The target was the urease accessory protein UreD from Actinomycetes.

Target sequence: MTAGALHVDLIGDPAGRTRVARLVQQFPQRVTAPMYLDADDPGRAYLCVQNPSAGVFPGDRLSTRVSAGPGTRLYLTSQSATQVFAPHAGSAGDVARADFDFHVADGAVVEYVPKTVIPQASSRYRQQTAVSVETGGVFIGWESVAAGRIGHGERFRYQSYDLRTTVRCDDAVVARERTLLCPTTTDVTGAGMLGGYDYFAVMTVVAPGSAVTGLIETLRAAVTVDVLCGVSALPGDAGATVRMLAHRAPVLAAAEQALRTAAKCALARLSVPMVRM

Starting minibinder sequence: GKLTVVVDKDDDGDELRQEIEFDDDSDETIKKAIKKLLKNKKFQKFVKKHKGVPAVSDDGYAVRLYPKDNEIAVKLAKDGDYFKFNVKLDDDD

The predicted pose of the binder on its target:
């Protein structure tokens, strides 16, 4: 009874518009109808994951699967910040799990830009993300986590935040990455860790067949001055990973916009001529 | 405190709006308020029809209601605490 699911299959229509060909929604997972909000790319679908419970409960197992067919373009976000709710006072609490599975075909672009995760005191959160991209496809994913309910004075009181990502290009695993923060058992505020910053974020760019050096250089040039940021290549020339720290949410949001825009510009310049239309 | 549950119109035009007030934020008071809300048989049927319903309060409560055989499973998150319980669906109540 704690499982929820969202499965979205995308297909291009004859007018070049991305539409939802199949949708599975199992409570509490829900998503808006597709919206078309980009004047410069009128066929690009926007979907918003609705979070009517404002978060993830102890013991939840939520799945999200997106299959983006050839040439489709998706921006997927969430309605609000994702609370990872505390367990009952004095209990160990079950791990809340969110599993993501993205499949991106040739010519498709998927951007996953959810709102920030806010882990409450004693909460345990595990997110597992599988990204499978065909040569010619592009995935840009953003994940961020706050120190906690900062407005309540709650910082680094969660038990664990465990973010795991597997990248496949043309069905071959090219990278596995893990971020594990356990502030109740390890001081995460030290200089080699979170350094007193309240926000941590990772952007993952997967674009097999693209020129990685140009992407890395463009991302590094787009880094704003108010973040601590590192940009590195994914193994196998599959793309880039950006890791960053910020003190305040608006600073992080500005960095997200700048870096995501830079990635799209670099990839459009490097990848788009491969399609001879 | 007040817990407001709004279930918007579905495809059949059915709409359910419930409001339960309570004096304090004690676990027992909130659980009792939710049990009172779930005695509404139209609401019970709505929860089953939709295979689950959220209940959201502007006061910082997050509630999920799941159909479970002859019960409604309730998950409640409130101000850094969490409660899980079942409410028996009995026509004799």
């Amino acid at each position: 009874m704690t499982a929820g699911a969202l499965h979205v299959d995308l297909i291009g229509d004859p007018a070049g518009r991305t539409r939802v060909a199949r949708l599975v929604q199992q409570f509490p997972q829900r998503v808006t109808a597709p919206m078309y909000l980009d004047a410069d790319d009128p066929g690009r679908a926007y979907l918003c994951v609705q979070n009517p419970s404002a978060g993830v409960f102890p013991g939840d197992r939520l799945s999200t699967r997106v299959s983006a067919g050839p040439g489709t373009r998706l921006y997927l976000t969430s309605q609000s910040a994702t609370q990872v709710f505390a367990p009952h006072a004095g209990s160990a609490g079950d791990v809340a799990r969110a599993d993501f599975d993205f499949h991106v075909a040739d010519g498709a672009v998927v951007e996953y830009v959810p709102k920030t995760v806010i882990p409450q005191a004693s909460s345990r959160y595990r997110q597992q993300t599988a990204v499978s991209v065909e040569t010619g496809g592009v995935f840009i994913g953003w994940e961020s986590v706050a120190a906690g309910r900062i407005g309540h004075g709650e910082r680094f009181r969660y038990q664990s935040y465990d973010l795991r990502t597997t990248v496949r290009c043309d069905d071959a695993v090219v990278a596995r990455e893990r971020t594990l923060l356990c502030p109740t058992t390890t001081d995460v505020t030290g200089a080699g860790m979170l350094g007193g910053y309240d926000y941590f974020a990772v952007m993952t760019v997967v674009a097999p067949g693209s020129a990685v050096t140009g992407l890395i250089e463009t991302l590094r040039a787009a880094v704003t001055v108010d973040v601590l940021c590192g940009v590195s290549a994914l193994p196998g020339d599959a793309g880039a990973t950006v890791r960053m720290l910020a003190h305040r949410a608006p600073v992080l949001a500005a960095a997200e916009q700048a870096l995501r825009t830079a990635a799209k510009c670099a990839l459009a310049r490097l990848s788009v001529p491969m399609v001879r239309m | 405190g007040k817990l407001t549950v709004v279930v918007d119109k579905d495809d059949d035009g059915d709409e359910l709006r419930q409001e339960i007030e309570f004096d304090d934020d004690s676990d027992e008071t909130i659980k009792k308020a939710i049990k009172k809300l779930l005695k509404n048989k139209k609401f019970q049927k709505f929860v089953k029809k939709h295979k689950g319903v959220p209940a959201v309060s502007d006061d910082g409560y997050a509630v999920r209601l799941y159909p479970k055989d002859n019960e409604i499973a309730v998950k409640l998150a409130k101000d850094g605490d969490y409660f899980k319980f079942n409410v028996k669906l009995d026509d004799d109540d």

All structures and outcomes described here came from computational prediction, and none was measured in a laboratory.

## Candidate 1

The substitutions R64→S and K75→F replaced two basic binder residues, each of which touched target F57 and formed a salt bridge with target D60. R64 also lay against target F27, P28 and S53, and hydrogen-bonded to S53 and the G55 backbone. The pair was predicted to impair binding severely, leaving no reliable placement for the binder. Serine was probably too short to maintain the arginine's network.

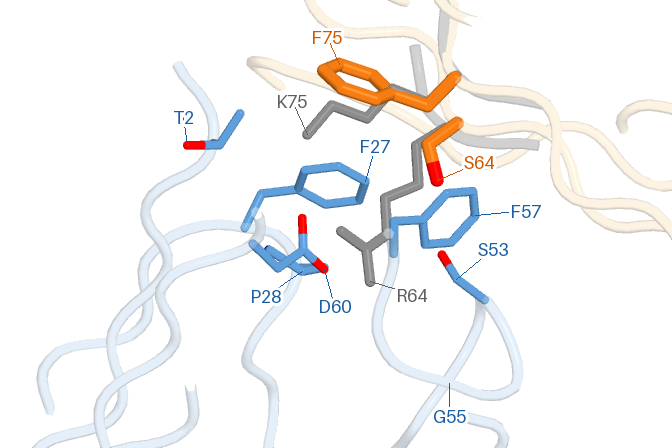
R64→S and K75→F are overlaid on the earlier pose near target F27, F57 and D60, with old side chains gray, new ones orange and target residues blue. In every panel, a dashed line is a polar contact in that particular model; the text counts only contacts that most of the models share.

## Candidate 2

Binder Y66 rested on target F27, and binder A77 on target F57 and F85. Enlarging both, through Y66→W and A77→I, was predicted to impair binding greatly. No dependable complex emerged, perhaps because the added bulk crowded the target's aromatic rings.

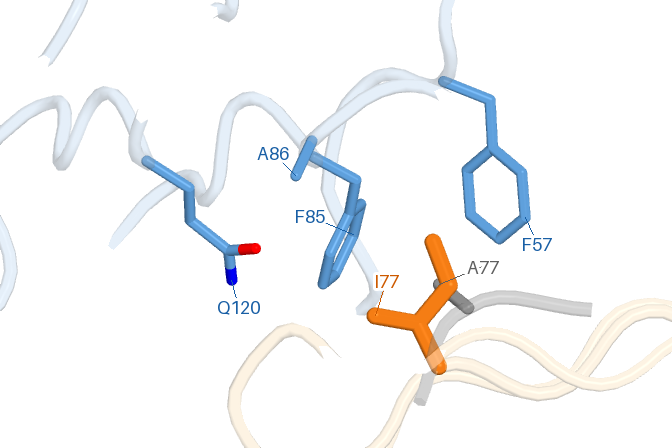
A77→I is shown beside target F57 and F85.

## Candidate 3

P54→A altered a binder residue in strand 3 that touched target F27 and P52, while Y61→F altered one in strand 4 with no consistent contact. This candidate was predicted to improve binding and replaced the starting design as the baseline. Binder A54 kept the proline's partners and added target S53, which binder V56 now reached too. Removing the proline ring may have let the strand settle closer, although the two substitutions were not tested separately.

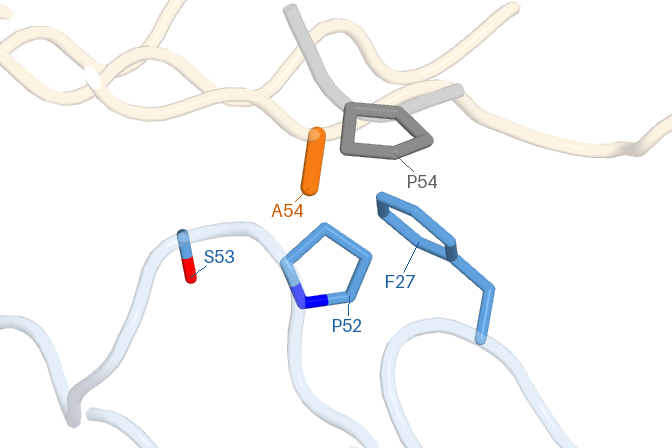
P54→A is shown with target F27, P52 and S53.

## Candidate 4

The next pair was L65→F and F83→P. Binder L65, in strand 4, grazed target F27, and the loop residue F83 lay against target H88. Together the substitutions were predicted to improve binding, and both were carried forward. The new residues kept the same partners, but the binder's G60 gained a backbone hydrogen bond to target Q120 and its A62 met target F57. Binder D81 let go of target H88 and A89. One interpretation is that the binder traded loop contacts for a better seated strand.

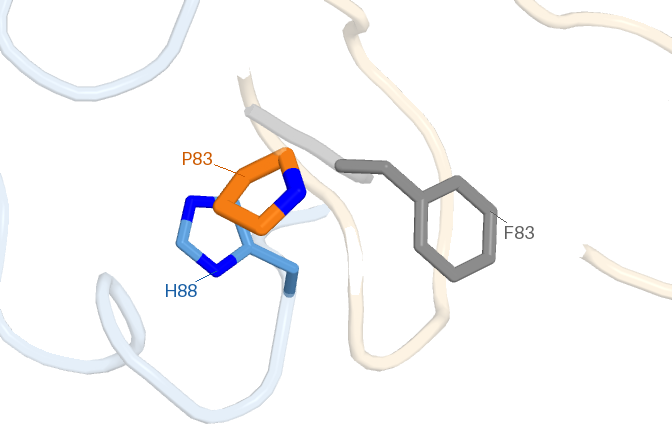
F83→P is shown next to target H88.

## Candidate 5

A54→D and K75→E introduced acidic side chains where binder A54 had touched target F27, P52 and S53, and binder K75 had met target F57 and D60. The change was predicted to impair binding. In a shifted pose, D54 touched the target's F27 and A54, and E75 retained only F57. Binder D10 gained a salt bridge to target R30, but binder H50 lost its backbone hydrogen bond there, and V56 and A62 left target S53. The cost of placing aspartate's charge against a nonpolar patch may have contributed.

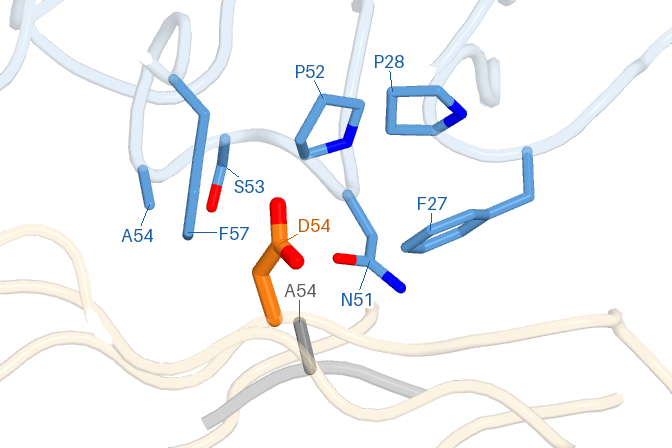
Binder A54→D is shown among target F27, P52, S53 and A54.

## Candidate 6

F43→L changed a residue in binder helix 2 with no lasting target contact. K75→H replaced the strand 5 lysine that touched target F57 and paired with target D60. Predicted to improve binding, this candidate became the baseline. H75 only brushed target T2 and F57, so the lysine's salt bridge appeared dispensable. The contacts did not explain the gain, which could have come from either substitution.

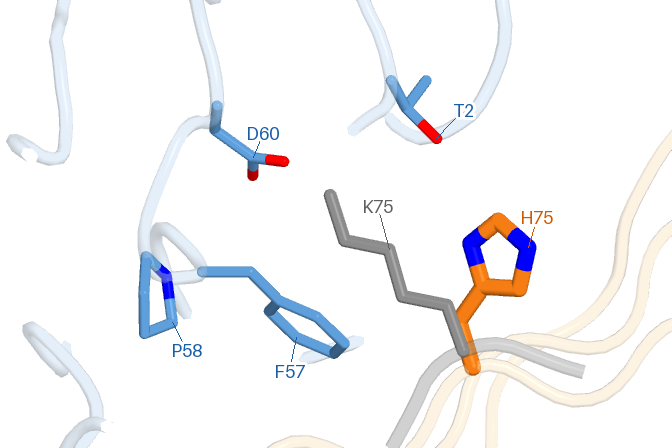
K75→H is shown near target T2, F57 and D60.

## Candidate 7

Binder F65 lightly touched target F27, and binder P83 rested on target H88. With F65→W and P83→H, a large impairment of binding was predicted, and the binder's position became uncertain. Tryptophan may have been too bulky, or the loop may have needed proline's rigidity.

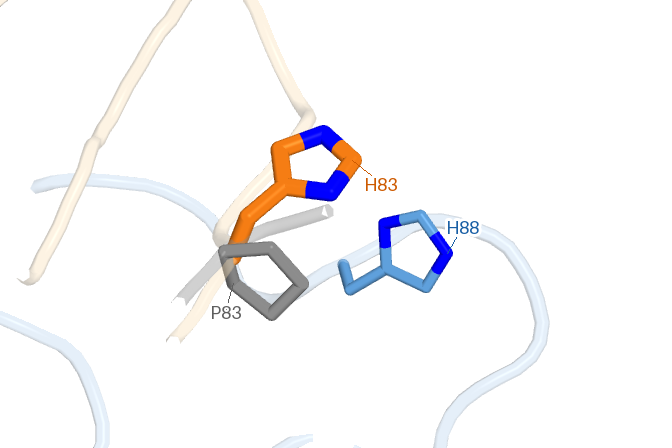
P83→H is shown beside target H88.

## Candidate 8

V56→W enlarged a binder residue lying against target S53 and A54, while R64→M removed the arginine bonded to target S53, G55 and D60. The combination was predicted to impair binding sharply and gave no credible pose. Methionine offers a long nonpolar chain but cannot reproduce arginine's polar bonds, and tryptophan may also have crowded the target loop.

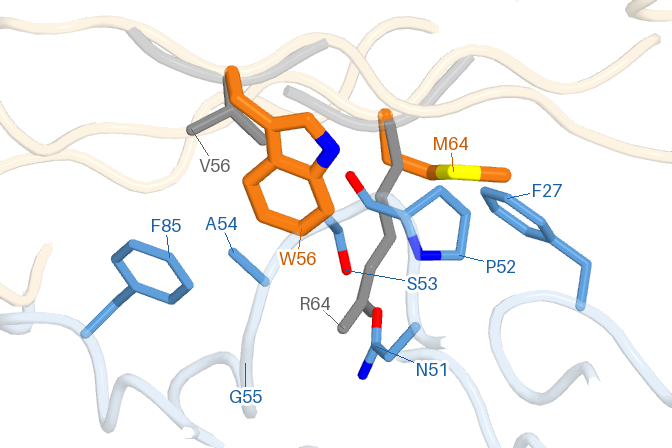
R64→M and V56→W are overlaid on the earlier pose near target F27, S53, A54 and G55.

## Candidate 9

G60→N and R64→E both fell in binder strand 4, where G60 made a backbone hydrogen bond to target Q120 and R64 paired with target D60. They were predicted to impair binding severely, and the complex could not be modelled with confidence. Charge reversal probably turned attraction to the target's aspartate into repulsion, though losing the glycine may also have mattered.

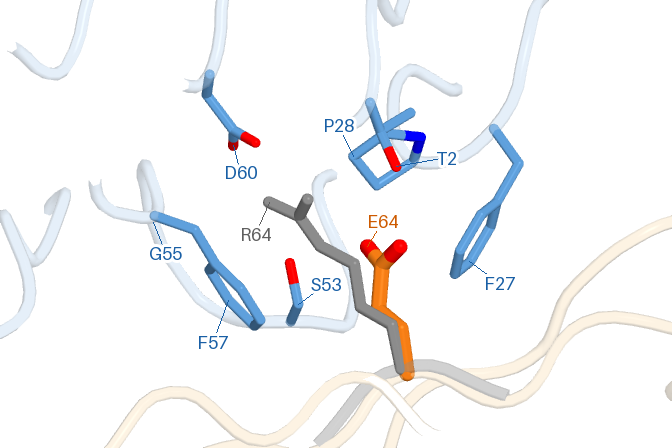
R64→E is overlaid on the earlier pose near target S53, F57 and D60.

## Candidate 10

F65→R and Y66→F changed binder neighbors beside target F27. F65 skimmed that ring, whereas Y66 lay against it and, in this baseline, hydrogen-bonded to target T2. Binding was predicted to be greatly impaired, with no trustworthy pose. Phenylalanine lacks tyrosine's hydrogen-bonding hydroxyl, and a charge at position 65 might have disturbed the binder's own packing.

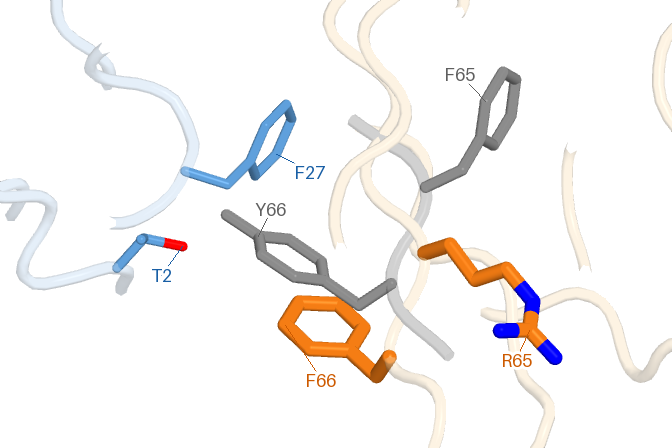
Y66→F and F65→R are overlaid on the earlier pose beside target T2 and F27.

## Candidate 11

K36→A shortened a residue in binder helix 1 that had no regular target partner, and H75→E replaced one in faint contact with target T2 and F57. Predicted binding was essentially unchanged, so the baseline was kept. E75 lay against F57 with its negative charge close to target D60. Packing may have offset repulsion, or charge may simply have mattered little here.

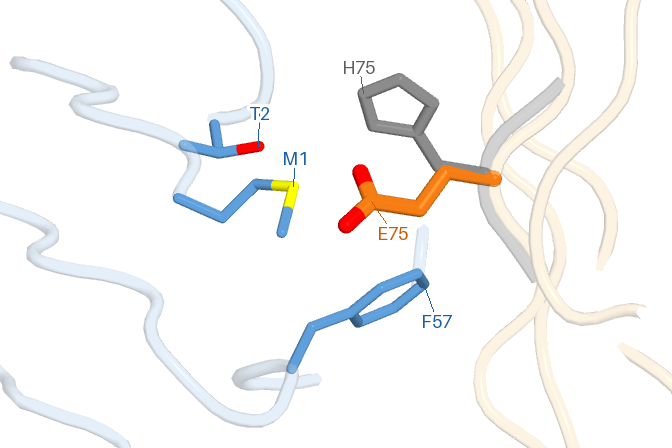
H75→E is shown with target M1, T2 and F57.

## Candidate 12

Binder H50, in helix 2, made a backbone hydrogen bond to target R30, and the nearby loop residue G52 grazed target F27 and R30. H50→N with G52→E was predicted to impair binding strongly. The binder adopted a different pose in which neither new residue held a contact, suggesting that this segment helped to orient it.

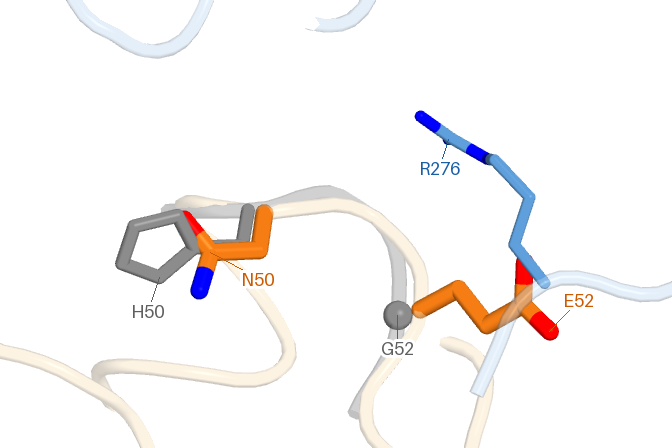
H50→N and G52→E are shown with target R276, with the old binder overlaid on the new pose.

## Candidate 13

G52→P and P83→Y altered two binder loops, one brushing target F27 and R30 and the other resting on target H88. These substitutions were predicted to impair binding greatly. The pose shifted, with P52 against F27 and Y83 lacking a stable partner. Binder H75 and Y82 gained packing on target F57, but the backbone hydrogen bonds to target R30 and Q120 disappeared, apparently a poor exchange.

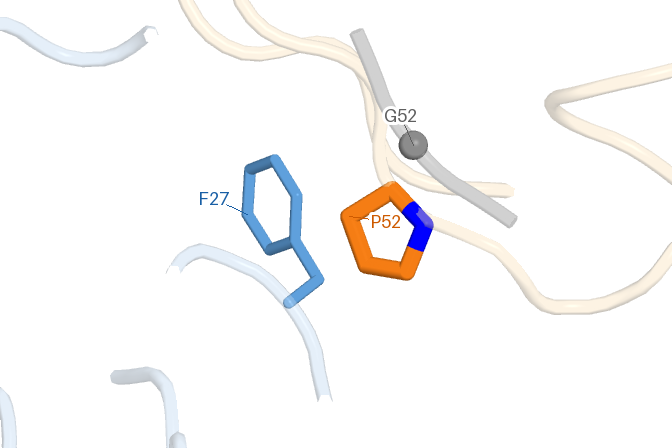
G52→P is shown beside target F27.

## Candidate 14

Here G52→P, at the binder glycine near target F27 and R30, accompanied H50→G, at the residue hydrogen-bonded to R30. The pair was predicted to impair binding. P52 settled against both target residues, but G50 made no persistent contact. The added packing seemingly did not make up for the lost bond or the altered backbone flexibility.

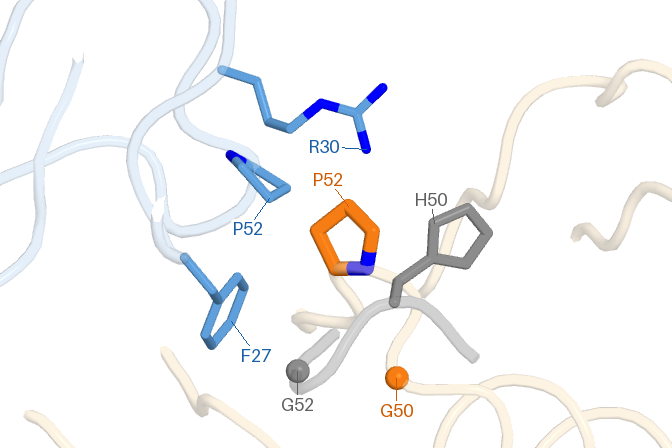
G52→P and H50→G are shown with target F27, R30 and P52.

## Candidate 15

A54→D and P83→M replaced the binder alanine touching target F27, P52 and S53 and the proline touching target H88. A severe impairment of binding was predicted. D54 kept only F27, and M83 had no steady partner. Despite gains elsewhere, including a hydrogen bond from binder D81 to H88, the bond to target Q120 was lost. Aspartate again seemed ill suited to this patch, although a looser loop could have shared responsibility.

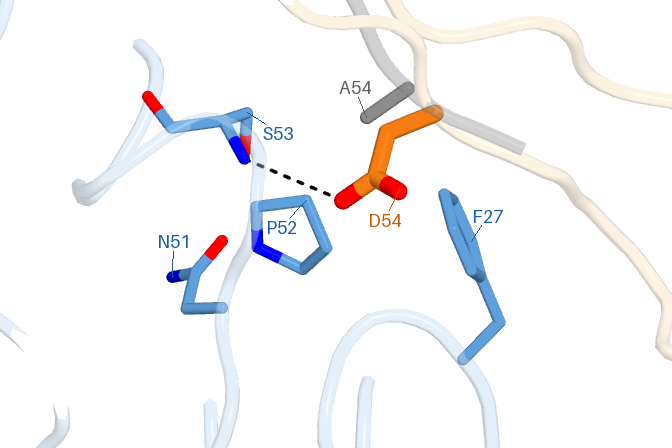
A54→D is shown near target F27, P52 and S53.

## Candidate 16

D8→S changed a binder loop residue in marginal contact with target Q50 and Q79. R64→Y put an aromatic ring where arginine had spanned target F27, S53, F57 and D60. The candidate was predicted to impair binding drastically and could not be placed reliably. Tyrosine cannot form the salt bridge, which made position 64 the likelier cause.

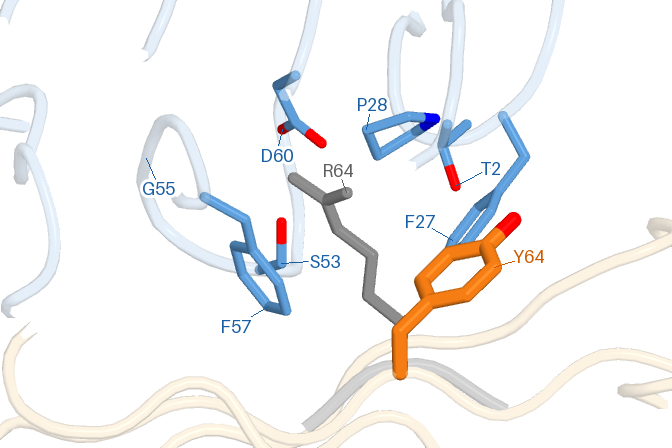
R64→Y is overlaid on the earlier pose near target F27, S53, F57 and D60.

## Candidate 17

Binder K51, in a loop, just reached target F27, while A62, in strand 4, sat against target S53, F57 and F85. K51→Q and A62→P were predicted to impair binding. Both positions kept their partners, but binder V56 lost target S53 and A54, and binder G60 lost its bond to target Q120. Proline, which restricts the backbone and lacks an amide hydrogen, may have distorted the sheet.

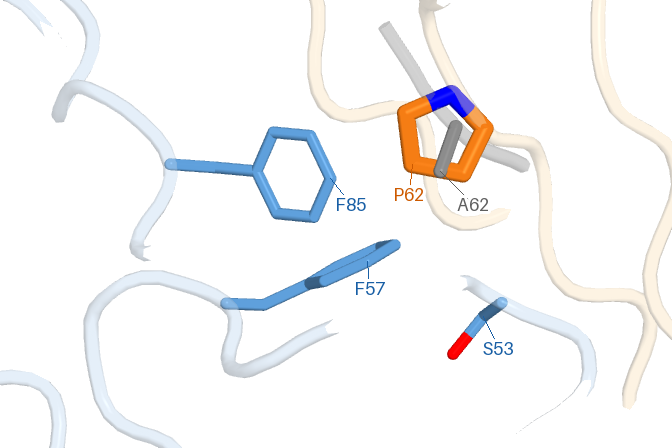
A62→P is shown among target S53, F57 and F85.

## The resulting design

Candidate 6 was the best design overall. It carried F43→L, P54→A, Y61→F, L65→F, K75→H and F83→P, which together were predicted to improve binding greatly over the start, with a confidently modelled interface.

Final sequence: GKLTVVVDKDDDGDELRQEIEFDDDSDETIKKAIKKLLKNKKLQKFVKKHKGVAAVSDDGFAVRFYPKDNEIAVHLAKDGDYPKFNVKLDDDD

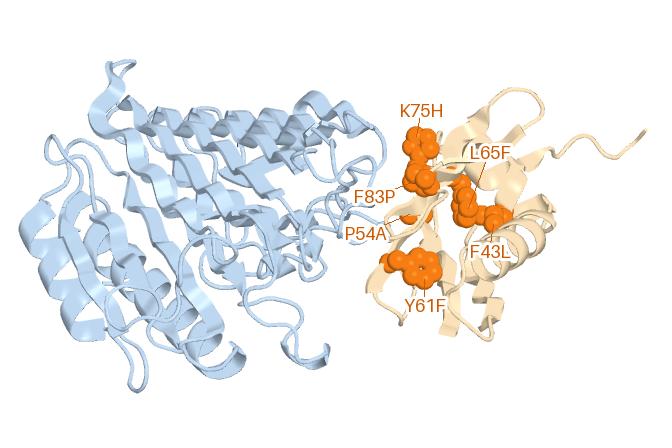
The final complex is shown with the target pale blue, the binder pale orange and side chains that differ from the start as orange spheres.

The predictions favored a binder sheet laid against the target's loops, with arginine at position 64 packing on target F27 and F57 and bonding to S53, G55 and D60. Around it they favored compact nonpolar side chains at binder positions 54, 56, 62 and 77, which covered target F27, P52, S53, A54, F57 and F85. Binder H50 and G60 supplied backbone hydrogen bonds to target R30 and Q120, respectively. Tyrosine at 66 bonded to target T2, and proline at 83 met target H88. Position 75 did not need a positive charge.

Because substitutions came in pairs, their individual roles remained inferences. The predictions most consistently disfavored candidates that replaced binder R64. They also went against those with aspartate at 54, extra bulk at 56 or 77, proline at 62, tryptophan or arginine at 65, or replacements for binder H50, G52, Y66 or P83.